Researcher: The target is a bacterial protein with a high potential iron-sulfur protein family domain. Its surface mixes greasy side chains, charges and exposed strand backbone, so how does a nanobody cover the nonpolar parts without stranding polar groups away from water?

The target sequence is MAQSTTELKKRAEEVDLSAESTNDDICGNCKYYQEMTDGIGYCAHRQVDMVVGEPWWCKLWEPDKETEAARKKG

The starting nanobody is QVQLQESGGGLVQAGGSLRLSCAASGRTFSVDYYGWFRQAPGTEREFVAAIETSNGATYYADSVKGRFTISIDKAKNTVYLQMNSLKPEDTAVYYCAAISISSDGFILTYWGQGTQVTVSS

The predicted pose of the binder on its target:
């Protein structure tokens, strides 16, 4: 797996990884997010495969179980 | 900019112990966290443990709390994972990671090549 700074930034650009979200969809409530510490976690999506900020977002976002259940009720 | 090499994996019986090592080289002064992750066939990679280099704070996945301990020898640039009370469910390739938060807020994740841990019943 390429690990240069340039390759990592390119992967982030390809998935529109952003340090903020315009709605409630964030890495922190994404199905691929695994919390590490407050505010930082690991995104297990194969196209991401990197540590990200909890309030961040990318275009591959999908709801975690809790978020999916909450939105199904509404 | 950071190279990581894991070692210490192997075959162990359930209830046994292993200690993994991760030798870091390169721009290690810029690393904010070291972590251990694991991946079993047919599953996504999962977080195991992390240590914050500035203050030594440690963080663990619920599945390993009380059994695994992450530590660092900063003089040797080596990260350890002490794994006790091993279960067959712990069978996986274990990866060391180095995480750098750059001044522009970008988070860089560097991976090692992995070491196999196999826990037999």

Modeller: Every structure and binding outcome here is a prediction from modelled complexes, not a measurement. Numbering is sequential along each chain, with no antibody scheme. Each mutant is compared with the parent, the best design so far.

Researcher: Can G105S with F106L, in the binder's CDR3, be regarded as beneficial?

Modeller: No, the pair is predicted to be inconsequential. F106 lies against target L8, K9 and A12, while the smaller leucine keeps only K9. Serine, like glycine, just grazes target W56. The parent stays.

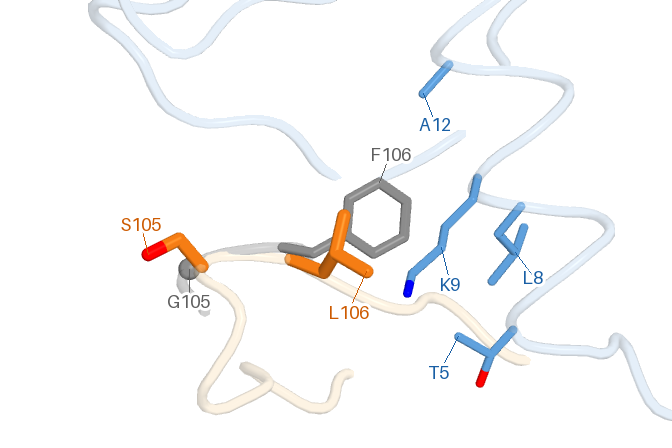
F106L and G105S near target L8, K9 and A12, with old side chains gray, new ones orange and target residues blue. Here and below, any dashes link polar atoms that lie close in one sampled model; the description keeps to bonds found in a majority of the models.

Researcher: True or false: D104N with Y110D, also in CDR3, strengthens binding.

Modeller: False; predicted binding is essentially unchanged. Neutral asparagine gives up the salt bridge to target K9, and aspartate loses the tyrosine's faint touch on target Q3 and T5. Binder T109's hydrogen bond to the target V51 backbone also goes, without evident cost.

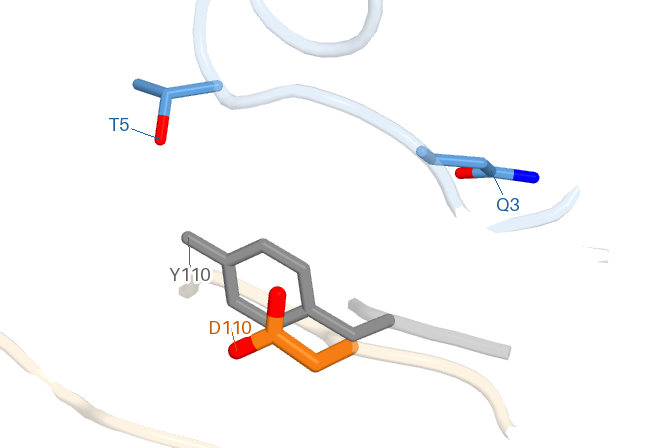
Y110D beside target Q3 and T5.

Researcher: What's the effect of F106G with L108T?

Modeller: Neutral, as modelled. Glycine abandons target L8, K9 and A12, threonine only brushes T5 and L8 where leucine sat snugly, and the binder's D104 salt bridge disappears. I infer that this target helix contributes little in this pose.

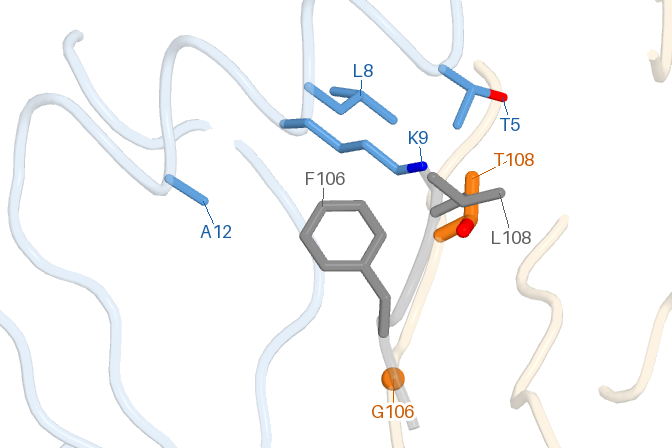
F106G and L108T with target T5, L8, K9 and A12.

Researcher: What do Y59W in CDR2 and F106E do to affinity?

Modeller: Nothing meaningful; predicted affinity holds steady. Tryptophan covers target M36 and T37 as tyrosine does. Glutamate gives up the ring's packing and takes over the salt bridge to target K9 from binder D104.

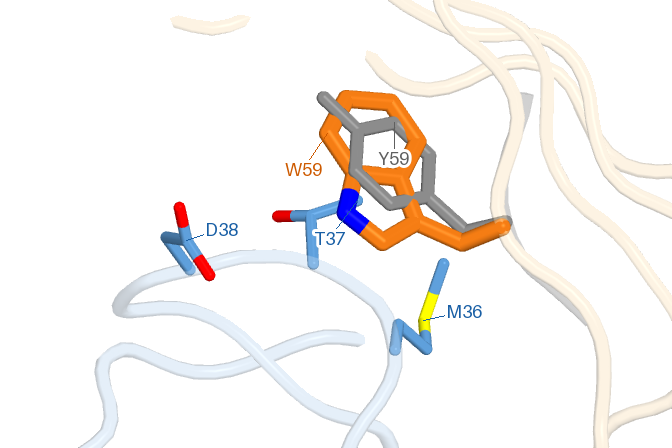
Y59W beside target M36, T37 and D38.

Researcher: How would you describe the impact of I99F with F106Y, both in CDR3?

Modeller: Negative, the prediction says. F99 adds target M36 to isoleucine's contact with V51, while Y106 loses target L8. Binder I107 leaves target V52 and W56 for I40, and T109 loses its hydrogen bond. Extra bulk may displace the loop, but neither substitution is isolated. The parent stays.

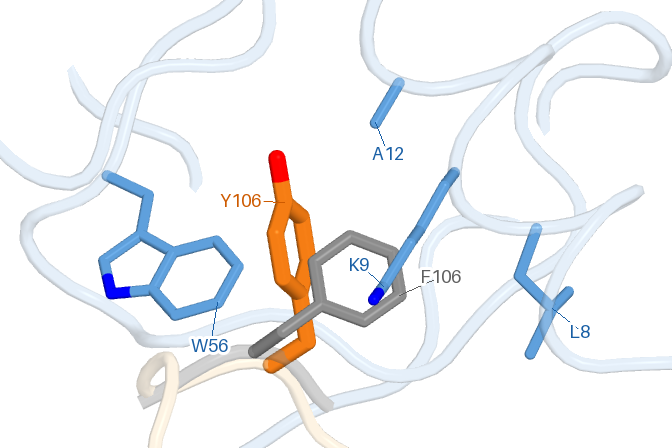
F106Y with target L8, K9, A12 and W56.

Researcher: Suppose I101L and D104E were introduced into CDR3. What would happen?

Modeller: Probably little change in predicted binding. Leucine settles against target I40, which isoleucine only skims, and the longer acid keeps the salt bridge to target K9.

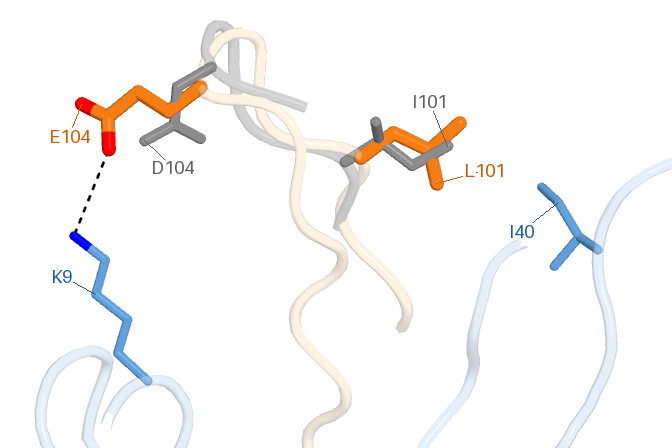
D104E and I101L with target K9 and I40.

Researcher: Can Y33H in CDR1, with T109I, be regarded as beneficial?

Modeller: No, it is predicted to be severely detrimental, and the complex has no reliable arrangement. In the parent, Y33 covers target T37 and I40, and T109 touches target M50 and hydrogen-bonds to the V51 backbone. Isoleucine's side chain cannot make that bond, though histidine may share the blame.

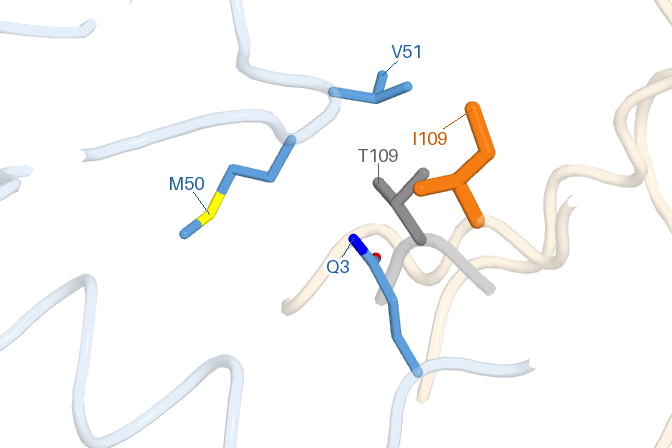
T109I near target Q3, M50 and V51.

Researcher: True or false: Y33L with T109N strengthens binding.

Modeller: True, predicted binding improves. Leucine keeps tyrosine's contacts with target T37 and I40. Asparagine retains the backbone hydrogen bond and rests against target V51 as well as M50. Its amide plausibly suits this exposed strand, though credit belongs to the pair. This mutant becomes the parent.

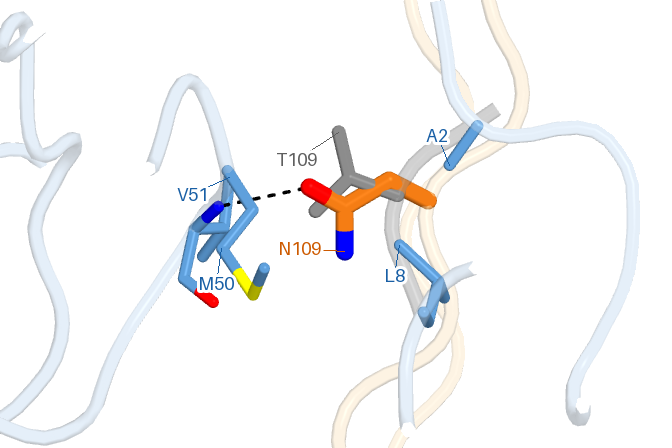
T109N with target A2, L8, M50 and V51.

Researcher: What's the effect of Y59T with L108P?

Modeller: Negative, as computed. Threonine gains a hydrogen bond to the target M36 backbone but loses tyrosine's contact with T37. Proline drops leucine's contact with target T5, and its binder neighbours I107 and N109 lose target V51 and M50 respectively, perhaps because proline constrains the loop. Both substitutions are dropped.

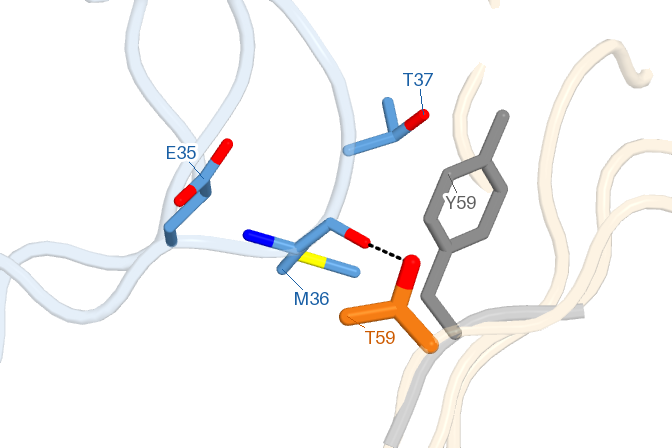
Y59T beside target E35, M36 and T37.

Researcher: What do A50L in CDR2 and F106W do to affinity?

Modeller: They raise it, in the prediction. Alanine hardly reaches target M36, whereas leucine meets M36 and T37. Position 106 moves from target L8 and K9 to L17 and W56, a hydrophobic patch that should suit a broad indole. The binder resettles, with its R45 hydrogen-bonding to target Y42 and its Y59 to target T37. Both substitutions join the parent.

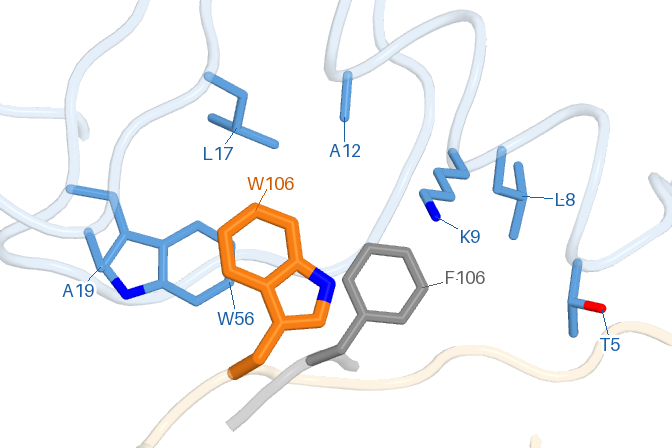
F106W with target L8, K9, L17, A19 and W56.

Researcher: How would you describe the impact of Y59T with N109T?

Modeller: Negative, most likely, going by the model. T59 loses tyrosine's hydrogen bond and close contact with target T37. T109 still bonds to the target V51 backbone but lacks asparagine's packing against L8 and V51. Either shorter side chain could be responsible, and the parent stays.

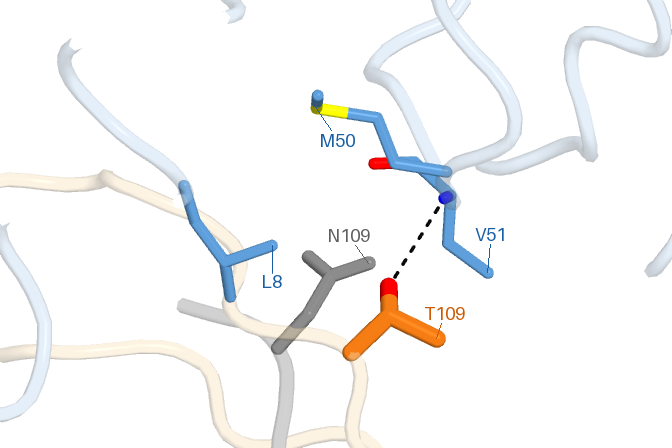
N109T near target L8, M50 and V51.

Researcher: Suppose E52R in CDR2 and L108H were introduced. What would happen?

Modeller: Binding would be expected to improve. Their own contacts don't explain it: position 52 only grazes target T37 before and after, and neither residue at 108 engages the target. Elsewhere, binder R45 gains a hydrogen bond to the target D49 backbone, and binder W111 and G112 pick up target Q3. This is the new parent.

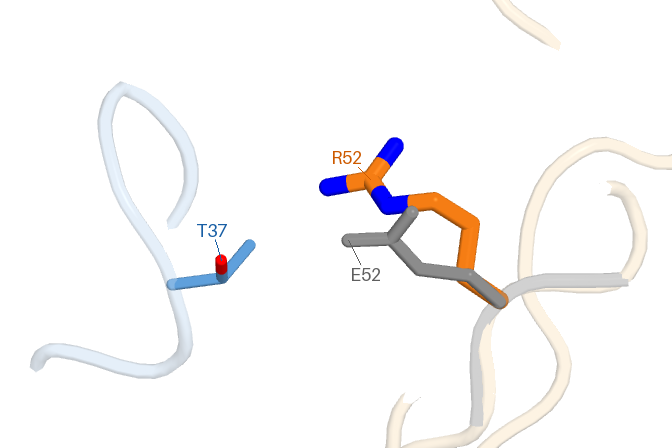
E52R near target T37.

Researcher: Can L50W with N109L be regarded as beneficial?

Modeller: No, it is predicted to be highly detrimental, with no trustworthy placement of the binder. The parent's L50 covers target M36 and T37, and its N109 bonds to the target V51 backbone. Leucine has asparagine's approximate shape without the amide, so it may leave that backbone unsatisfied. Tryptophan's bulk is another suspect.

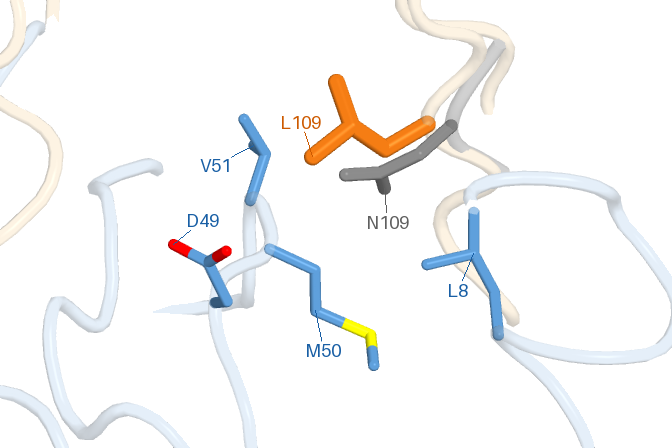
N109L, laid onto the parent's pose, near target L8, D49, M50 and V51.

Researcher: True or false: D104E with W106F strengthens binding.

Modeller: False; predicted binding gets much weaker. Neither acid at 104 holds the target. Tryptophan lies against target L17, A19 and W56, whereas phenylalanine finds no lasting partner. The smaller ring is the likelier cause, so this pose seems to rely on position 106 as the starting one did not.

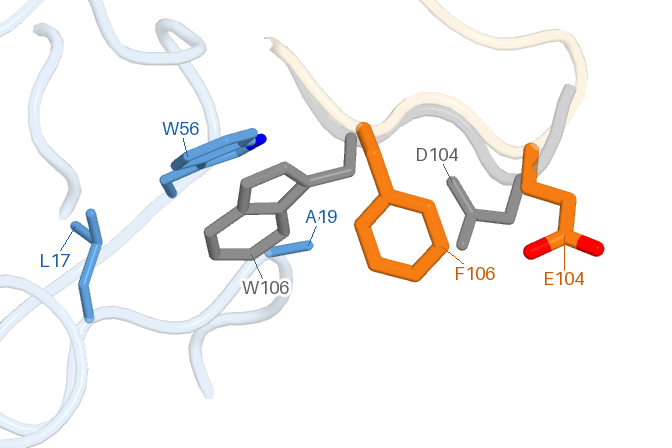
W106F and D104E with target L17, A19 and W56.

Researcher: What's the effect of L50F with I107W?

Modeller: Negative, and strongly so in the model. Phenylalanine keeps leucine's contacts with target M36 and T37. W107 spreads beyond isoleucine's partner, target W56, onto I40, V51, V52 and G53. But binder F37 loses target V51, and binder R45 loses its hydrogen bonds to target Q3 and Y42. The added bulk may lever the framework away.

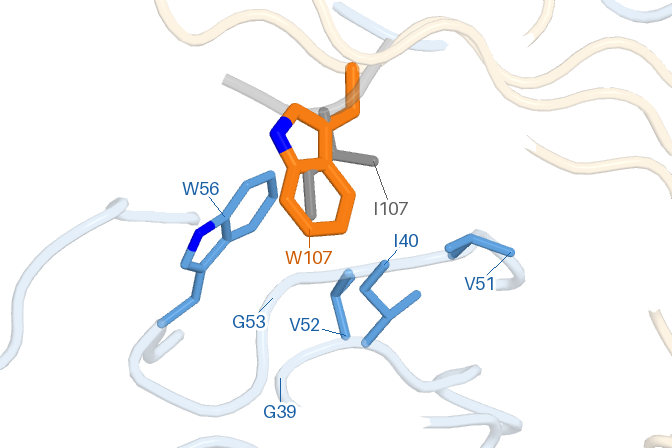
I107W with target I40, V51, V52, G53 and W56.

Researcher: What do L50A and Y110K do to affinity?

Modeller: They lower the predicted affinity. Alanine gives up leucine's cover of target M36 and T37, and lysine trades tyrosine's contact with target T5 for a glancing one with Q3. Binder R45 also loses hydrogen bonds. This fits a benefit from filling position 50, without proving it.

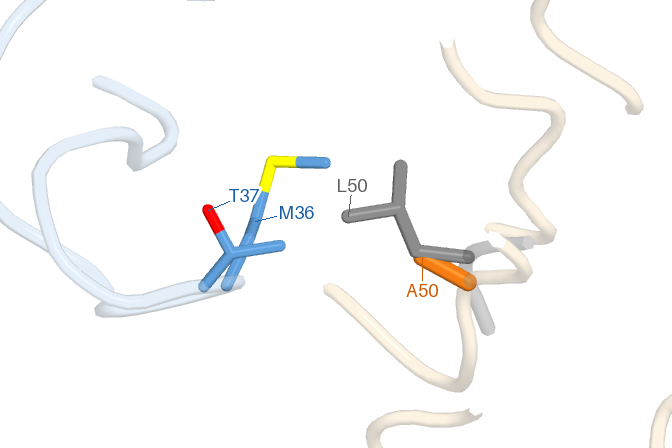
L50A beside target M36 and T37.

Researcher: How would you describe the impact of L50W with Y59D?

Modeller: Negligible, as predicted. Tryptophan keeps leucine's contacts and adds a hydrogen bond to the target M36 backbone. Aspartate loses tyrosine's hold on target T37, but binder R52 now bonds there. Since W50 can be accommodated, N109L looks the likelier culprit in the L50W, N109L mutant. The parent stays.

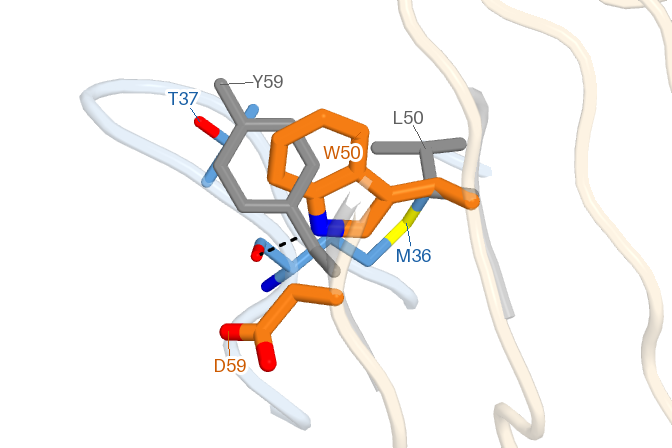
L50W and Y59D with target M36 and T37.

Researcher: Suppose I99V and N109V were introduced. What would happen?

Modeller: Binding would be expected to weaken greatly. The shorter V99 no longer reaches target V51, and V109 touches it without asparagine's hydrogen bond. The binder repositions, and its R45 loses bonds to target Q3 and Y42. Both substitutions plausibly loosen the grip around V51.

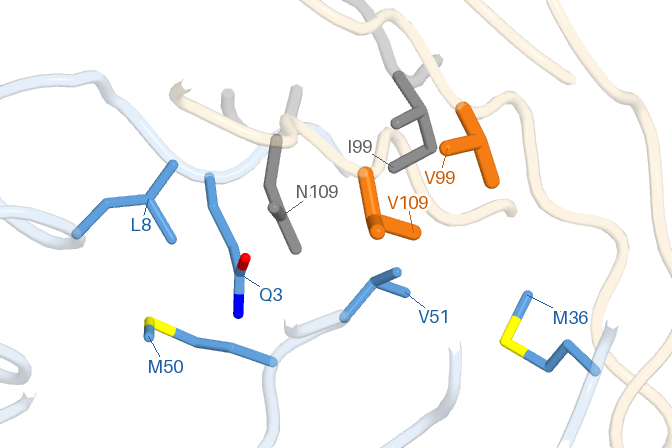
N109V and I99V with target Q3, L8, M36, M50 and V51.

Researcher: Which design is best overall?

Modeller: The one carrying Y33L, A50L, E52R, F106W, L108H and T109N. It is predicted to bind far better than the start, with a confidently modelled interface.

Its sequence is QVQLQESGGGLVQAGGSLRLSCAASGRTFSVDLYGWFRQAPGTEREFVALIRTSNGATYYADSVKGRFTISIDKAKNTVYLQMNSLKPEDTAVYYCAAISISSDGWIHNYWGQGTQVTVSS

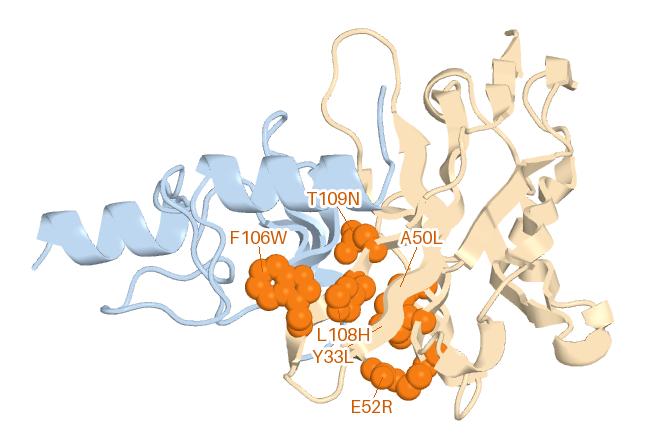
The final complex, target pale blue and binder pale orange, with side chains that differ from the start as orange spheres.

Researcher: What does this target want from a binder?

Modeller: The predictions favor a polar side chain at binder 109, preferably asparagine, bonding to the target V51 backbone, with I99 alongside. They favor tryptophan at 106 against target L17, A19 and W56, leucine at 50 over target M36 and T37, and tyrosine at 59 bonding to T37. The framework, never substituted, supplies much of the rest: aromatic F37, F47 and W111 around target M36 and Y42, and R45 pairing with target D49.

They disfavor aliphatic residues at 109, threonine at 59, a smaller ring at 106 in the final pose, and added bulk at 99 or 107, while the salt bridge to target K9 appears dispensable. Because every mutant carries paired substitutions, each single-position preference remains an inference.